Engineer: This site on a bAvd-like domain-containing protein mixes acidic, basic and aromatic side chains across helices and a loop, so a binder must accommodate opposite charges close together. Mine is an antibody Fv.

Target: MRLMTKLEELDAYTHTVLHQFPRIERHLLSAEMRGAMNKVMRQVVVAWKRKQKSAALFDLDVEVEVFRGLIRKAHRLGYINTERLEVWMRHTNEIGRMVGAWIKNEGGKAMQ

Starting binder: VH: QITLKESGPTLVKPTQTLTLTCTVSGFSVKDYIMHWIRQPPGKALEWLGVISTFGITSYNAAFMSRLTITKDNSKNQVVLTMNNMDPVDTATYYCARASGSRSGLDYWGQGTLVTVSS VL: DIQMTQSPSSLSASVGDRVTITCKASQDVNNYLAWYQQKPGKAPKLLIYDRSNRYTGVPDRFSGSGYGTDFTFTISSLQPEDIATYFCQQSLFARNTFGQGTKLEIK

Predicted structure:
């Protein structure tokens, strides 16, 4: 499944970046971002396994947007440079596009 | 033939707002991270700020209260606005493009000297 | 913010000399380090990025290295056209910092 493969790539990249955060954030922002990443991964499985996918897919889309917000926060706090922001956001935006395509596909089914 | 060119006033009075425009050709500001840097005459380079391809900014702490960087992708321009100018802000102002790697600004404009004087 | 301290502030050397300029970061910046050459009245030019990579078109006599907080820029054999001011720059975090510069002159 391409979405899970791309999400695993984002997870690995996220792990690398979070290692770099200040030690004070280890149990704060770093932990929050690991948790947010895990929620995205969990919600993909929920949407995949649910019979009625629409609500689970909108919840997944929300969790991806929450993760984007945390990336922007890391940049605002000065923990990542702008080049790293770009790479991290591009990975996340790829996930978001795949989720958006999935939502559209499910919306087309409902109209039939 | 990548070029960057800073334009705007060369003389401003104290307390006025400076607006400089960096116009680029040979690439799209939509696709590259852009920086502003200044250099007071005979002094070191001072990094001012950066704008990402998504419009996200970061500023030098010393200037962040009076500094704004924006961009207009349709005009291929990046704009620096600096409020409450003072004679110590007299400098050559540069825009520059990030290399796309971890570090390095690979293309710079020629710079424009802005003098702040009564 | 990360402070970048260059040394020396200025130096004079003869054509053919090996020239070394150092840049010390207030904390480890890994390979998020660049070196620039600036000639009078001109914009800076990128020479070295990511600590040790020569930018396209930069002669082999220019090199960069470093470990921890200490970074070194070297001209292996000084040429007359190398008269300039040299700057380091860190870009590890959102706010970048330039060193104060090193003015290089020919004896």
């Amino acid at each position: 499944m391409r979405l899970m493969t791309k999400l695993e790539e984002l997870d690995a990249y996220t792990h690398t970046v979070l290692h770099q955060f200040p030690r004070i954030e280890r149990h704060l922002l770093s932990a929050e971002m690991r948790g947010a990443m895990n929620k995205v991964m969990r919600q993909v499985v929920v949407a995949w396994k649910r019979k009625q996918k629409s609500a689970a897919l909108f919840d997944l889309d929300v969790e991806v947007e929450v993760f984007r917000g945390l990336i922007r926060k890391a940049h605002r706090l000065g923990y990542i440079n702008t080049e790293r922001l770009e790479v991290w956001m591009r990975h996340t935006n790829e996930i978001g596009r795949m989720v958006g395509a999935w939502i559209k596909n499910e919306g087309g089914k409902a109209m039939q | 033939q990548i070029t960057l060119k800073e334009s705007g006033p060369t003389l401003v009075k104290p307390t006025q707002t400076l607006t400089l425009t960096c116009t680029v050709s040979g690439f799209s500001v939509k696709d590259y991270i852009m920086h502003w840097i200044r250099q007071p005459p005979g002094k070191a380079l001072e990094w001012l700020g950066v704008i990402s391809t998504f419009g996200i900014t970061s500023y030098n702490a010393a200037f962040m209260s009076r500094l704004t960087i924006t961009k207009d992708n349709s005009k291929n321009q990046v704009v620096l606005t600096m409020n409450n100018m003072d004679p110590v802000d007299t400098a050559t102002y540069y825009c520059a493009r990030a290399s796309g790697s971890r570090s390095g600004l690979d293309y710079w404009g020629q710079g424009t000297l802005v003098t702040v004087s009564s | 913010d990360i402070q970048m301290t260059q040394s020396p502030s200025s130096l004079s050397a003869s054509v053919g000399d090996r020239v070394t300029i150092t840049c010390k970061a207030s904390q480890d910046v890994n390979n998020y380090l660049a070196w620039y050459q600036q000639k009078p009245g001109k914009a800076p030019k990128l020479l070295i990025y990511d600590r040790s990579n020569r930018y396209t078109g930069v002669p082999d006599r220019f090199s960069g290295s470093g470990y921890g907080t200490d970074f070194t820029f070297t001209i292996s054999s000084l040429q007359p056209e190398d008269i300039a001011t040299y700057f380091c720059q860190q870009s590890l975090f959102a706010r970048n910092t330039f060193g104060q510069g090193t003015k290089l002159e020919i004896k």

Analyst: All structures and binding outcomes here are computed predictions, not measurements. H: and L: mark the binder's heavy and light chains, unprefixed residues are the target's, and numbering runs sequentially along each chain.

Engineer: Is binding diminished in the H:S101E candidate?

Analyst: No, predicted binding is greatly enhanced, and this becomes the baseline. In CDR-H3, serine only grazes E83. Glutamate forms a salt bridge with R84, hydrogen-bonds to Y13, packs against both and E83, and makes a backbone hydrogen bond to N81. Pairing with R84 plausibly anchors the loop. Elsewhere, L:L92 and L:A94 gain backbone bonds to N81 and G78, while H:F54 leaves M89.

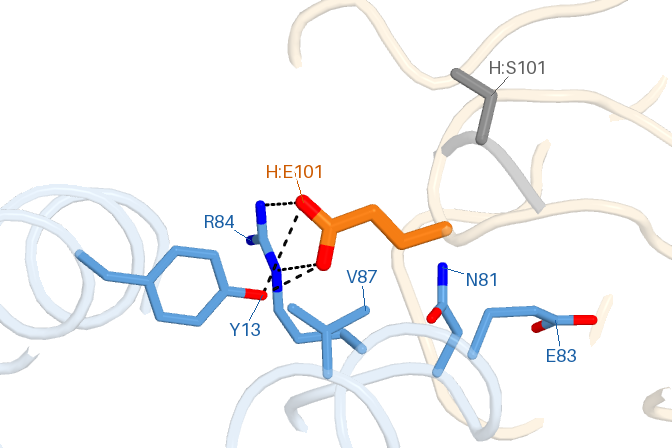
H:S101E is overlaid near Y13, N81, E83 and R84, with the old side chain gray, the new orange and target residues blue. The close-ups each come from a single predicted structure, whose polar contacts are dashed; the text follows the consensus of the predictions, so the two can differ.

Engineer: I need a binder at least as good as that baseline. Does H:F54E with L:N30S clear the bar?

Analyst: Yes, it is predicted to surpass it, and both substitutions carry forward. In CDR-H2, phenylalanine rests against E86, which glutamate hardly reaches. In CDR-L1, serine replaces asparagine's packing against Q20 with a hydrogen bond. H:S58 also gains a bond to H75. The new polar contacts may help, but neither substitution can be credited alone.

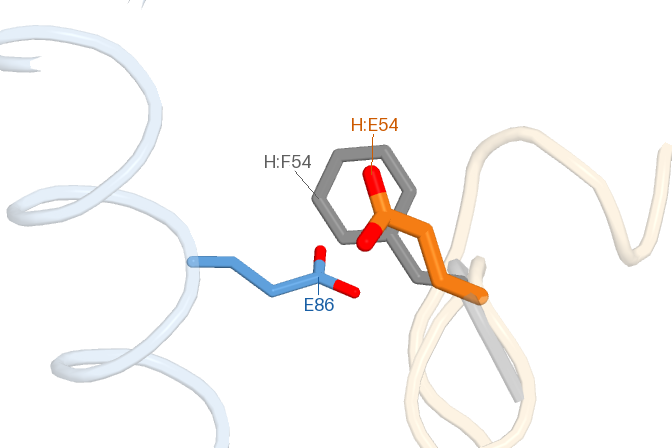
H:F54E is shown beside E86.

Engineer: If H:E101Q were made, would binding suffer?

Analyst: Yes, predicted binding would suffer badly. Glutamine merely brushes E83, giving up the Y13 and R84 interactions. Since it is about glutamate's size but neutral, the charge appears to matter.

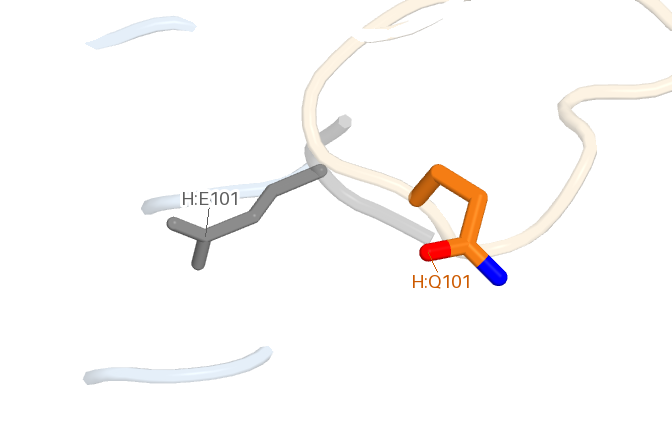
H:E101Q is shown with the old binder laid onto the new pose.

Engineer: Does H:T53S with L:F93G show enhanced affinity over the baseline?

Analyst: No, modelled affinity is sharply diminished. Serine keeps threonine's hydrogen bonds from CDR-H2 to E86 but loses its packing. Glycine removes the CDR-L3 ring that lies against Y79, and the bonds to H75 and Q20 disappear too. Lost nonpolar contact is a likely cost, though each substitution's share is unknown.

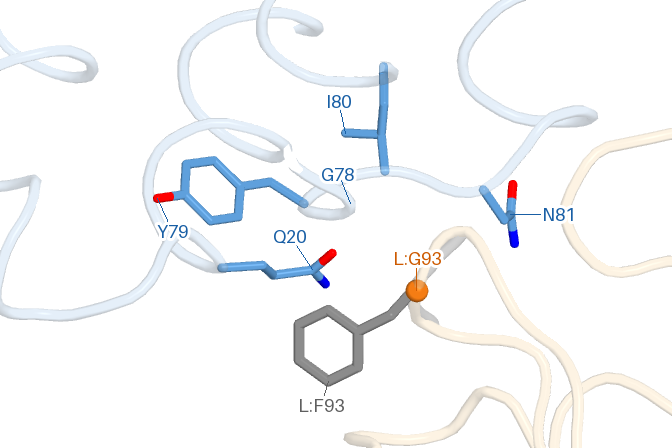
L:F93G is shown with Q20 and the G78 to N81 loop.

Engineer: Is binding diminished with H:R102S?

Analyst: Yes, diminished in the prediction. This CDR-H3 arginine sits near the similarly charged R84, whereas serine makes no lasting contact. Removing a repulsion might seem helpful, but neighbouring H:E101 trades its packing against Y13, E83 and R84 for V87. The arginine may help position that glutamate.

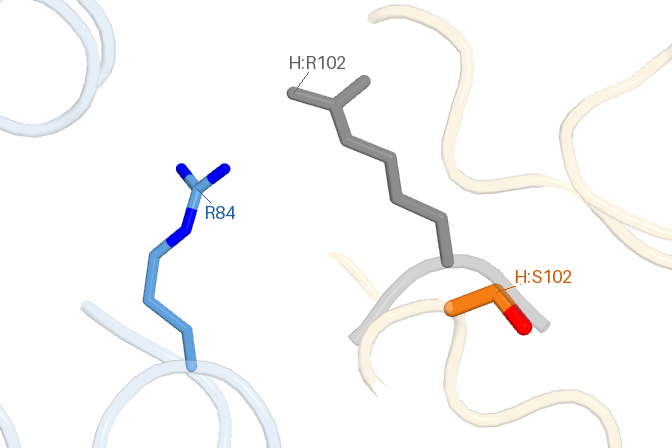
H:R102S is shown near R84.

Engineer: Does a candidate with L:Y32W and L:F93Q at least match the baseline?

Analyst: No, its computed binding falls short. In CDR-L1, tryptophan leans against R84 where tyrosine makes a hydrogen bond. Glutamine only skims the target loop, losing phenylalanine's fit against Y79. Backbone bonds from L:L92 to N81 and L:A94 to I80 also vanish, suggesting that the pair loosens CDR-L3.

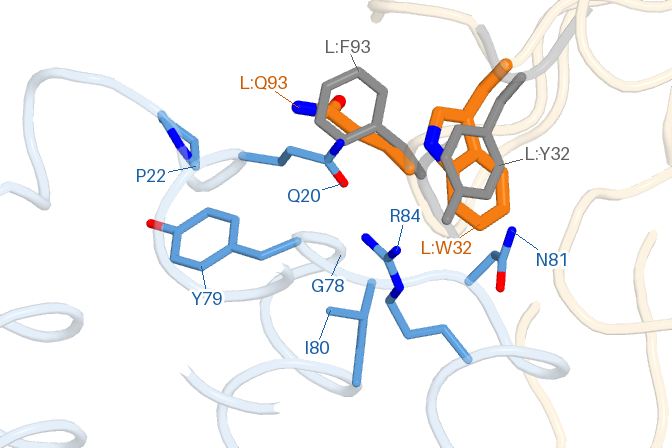
L:Y32W and L:F93Q are shown with Q20, Y79, N81 and R84.

Engineer: Would binding suffer with H:E101R and H:L105G together?

Analyst: Yes, it is expected to suffer heavily. Arginine loses glutamate's hold on Y13 and R84, plausibly because it brings positive charge toward another arginine. Neither leucine nor glycine at H:105 steadily contacts the target, so any effect there is probably indirect.

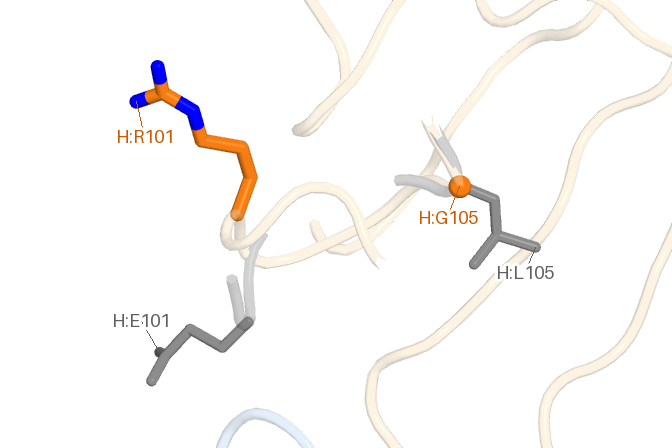
H:E101R and H:L105G are shown with the old binder laid onto the new pose.

Engineer: Does H:I56F with H:E101M enhance affinity?

Analyst: No, predicted affinity drops steeply. In the baseline, H:I56 in CDR-H2 sits against L85, and H:E101 pairs with R84. Methionine cannot form that salt bridge, but this candidate has no reliable modelled placement, so its contacts cannot tell us which substitution is responsible.

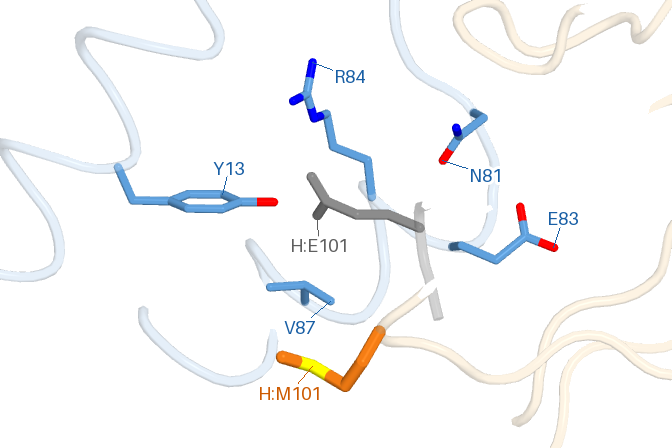
H:E101M is laid onto the baseline pose near Y13, E83 and R84.

Engineer: Does L:A94Y clear the bar set by the baseline?

Analyst: No, it is predicted to fall far short. This CDR-L3 alanine nestles against G78 and makes backbone bonds to G78 and I80. Tyrosine keeps all that and adds packing against H75, so the contacts do not explain the loss.

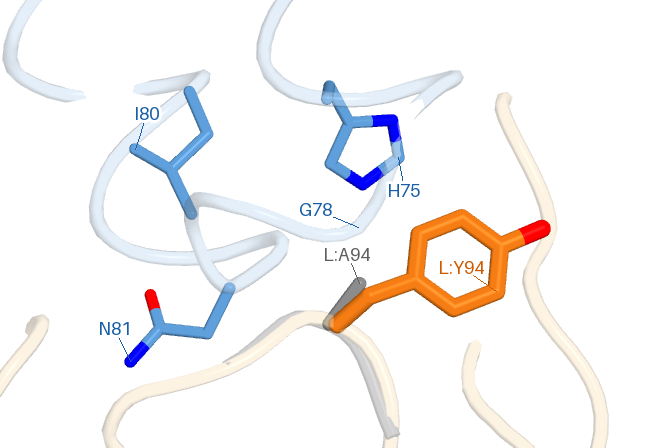
L:A94Y is shown with H75, G78, I80 and N81.

Engineer: If H:I33H were made, would binding suffer?

Analyst: Yes, severely, according to the prediction. From CDR-H1, isoleucine spans T82, E83 and E86, while histidine reaches only E83. H:T53 and H:A98 lose packing too, and H:E54 comes close to the negative E86. A branched, nonpolar side chain seems to fit this helix face better than a polar ring.

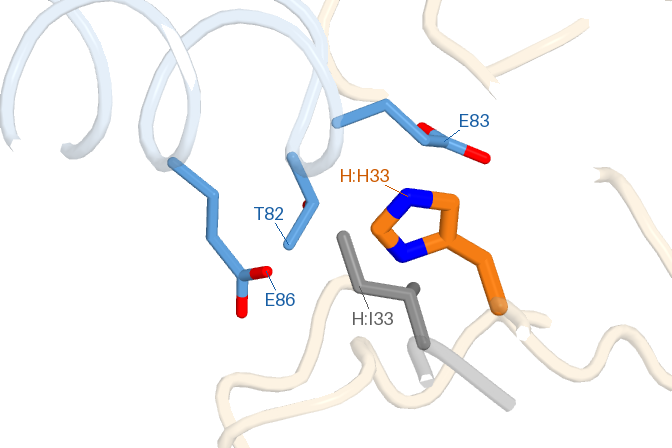
H:I33H is shown with T82, E83 and E86.

Engineer: Does L:S91T show enhanced affinity?

Analyst: No, computed affinity is diminished. Both residues make the same backbone hydrogen bond from CDR-L3 to N81, but the bonds from H:S58 to H75 and L:S30 to Q20 are lost. The extra methyl may shift the fit, though the local contact offers no explanation.

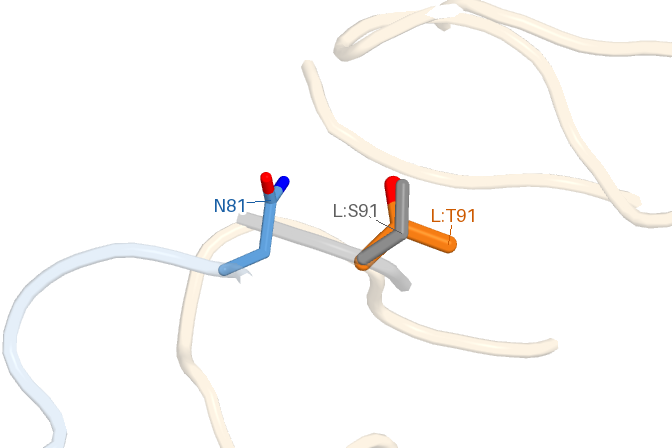
L:S91T is shown beside N81.

Engineer: Is binding diminished in the H:G100R candidate?

Analyst: Yes, predicted binding is greatly diminished. Glycine only grazes E83, and arginine finds no steady partner. Next door, H:E101 loses its hydrogen bond and packing with Y13. Glycine's small size or flexibility may let CDR-H3 present that glutamate.

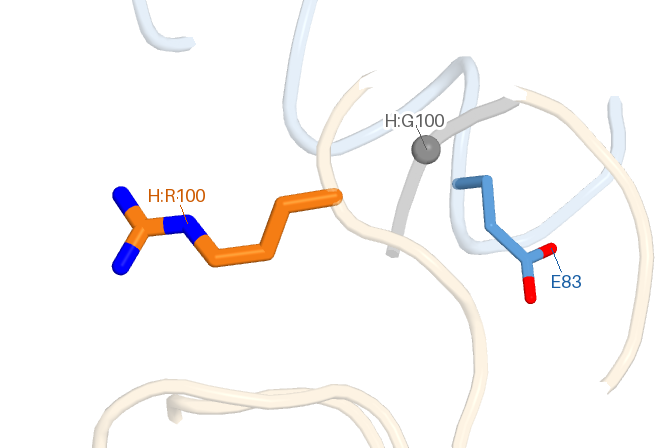
H:G100R is shown near E83.

Engineer: Is H:I33A with H:E101Y at least as good as the baseline?

Analyst: No, it falls far below in the prediction, and its position on the target is uncertain. Alanine presumably covers less of T82, E83 and E86 than isoleucine, and tyrosine lacks the charge to pair with R84. Their effects cannot be separated here.

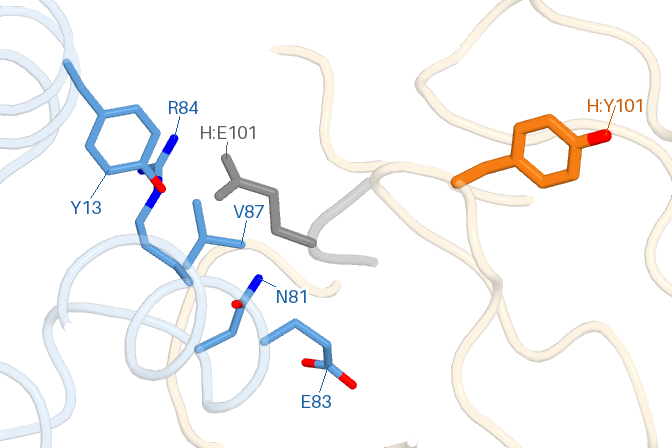
H:E101Y is laid onto the baseline pose near Y13, E83 and R84.

Engineer: Would binding suffer with H:S58F?

Analyst: No, predicted binding would actually improve, and this becomes the baseline. In CDR-H2, serine's hydrogen bond to H75 gives way to a ring lying against H75 and G78. Covering that surface seems worth more than the single polar bond.

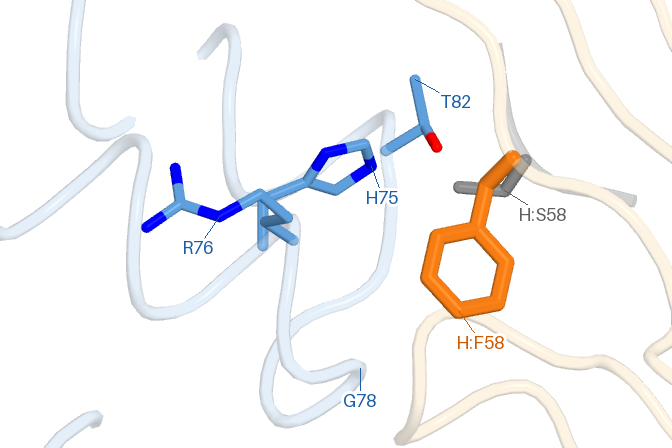
H:S58F is shown with H75, R76, G78 and T82.

Engineer: Does L:A94D enhance affinity over this baseline?

Analyst: No, modelled affinity is much diminished. Aspartate hydrogen-bonds to H75 and T82 and touches N81, but forfeits alanine's backbone bonds to G78 and I80 and puts negative charge near E83. Taken with the tyrosine result, this suggests a position suited to a small, neutral residue.

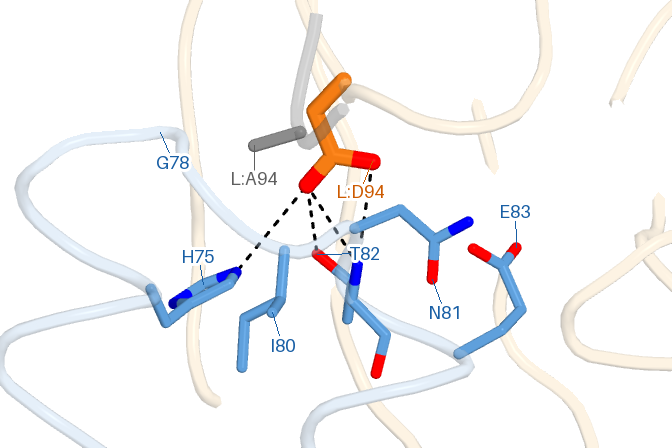
L:A94D is shown with H75, G78, I80, T82 and E83.

Engineer: Which design is best overall?

Analyst: The one carrying H:S101E, H:F54E, L:N30S and H:S58F. It is predicted to bind far better than the start, with a confidently modelled interface.

Its sequence is: VH: QITLKESGPTLVKPTQTLTLTCTVSGFSVKDYIMHWIRQPPGKALEWLGVISTEGITFYNAAFMSRLTITKDNSKNQVVLTMNNMDPVDTATYYCARASGERSGLDYWGQGTLVTVSS VL: DIQMTQSPSSLSASVGDRVTITCKASQDVSNYLAWYQQKPGKAPKLLIYDRSNRYTGVPDRFSGSGYGTDFTFTISSLQPEDIATYFCQQSLFARNTFGQGTKLEIK

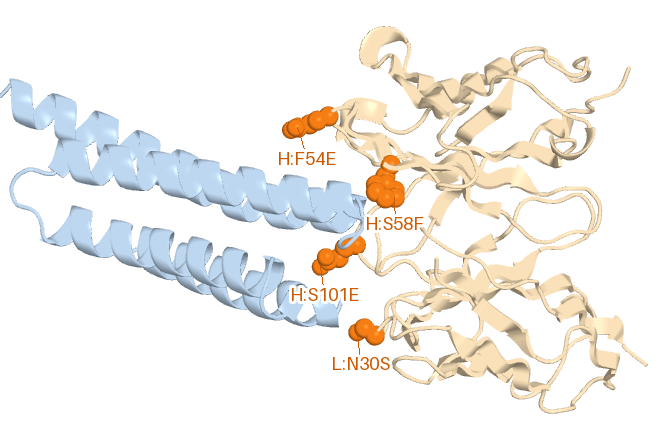
The final complex shows the target in pale blue, the binder in pale orange and the substituted side chains as orange spheres.

Engineer: What does this target want from a binder?

Analyst: The predictions favor glutamate at H:101, facing R84 and Y13, with H:G100 and H:R102 kept on either side. They favor branched, nonpolar H:I33 against T82, E83 and E86, an aromatic ring at H:58 over H75 and G78, and small L:S91 and L:A94 making backbone bonds to the target loop. Keeping H:T53 on E86, L:Y32 on R84 and L:F93 on Y79 also looks sensible, though that evidence comes from paired substitutions. They disfavor neutral or positive residues at H:101, histidine at H:33, and bulk or negative charge at L:94, even where a substitution adds contacts.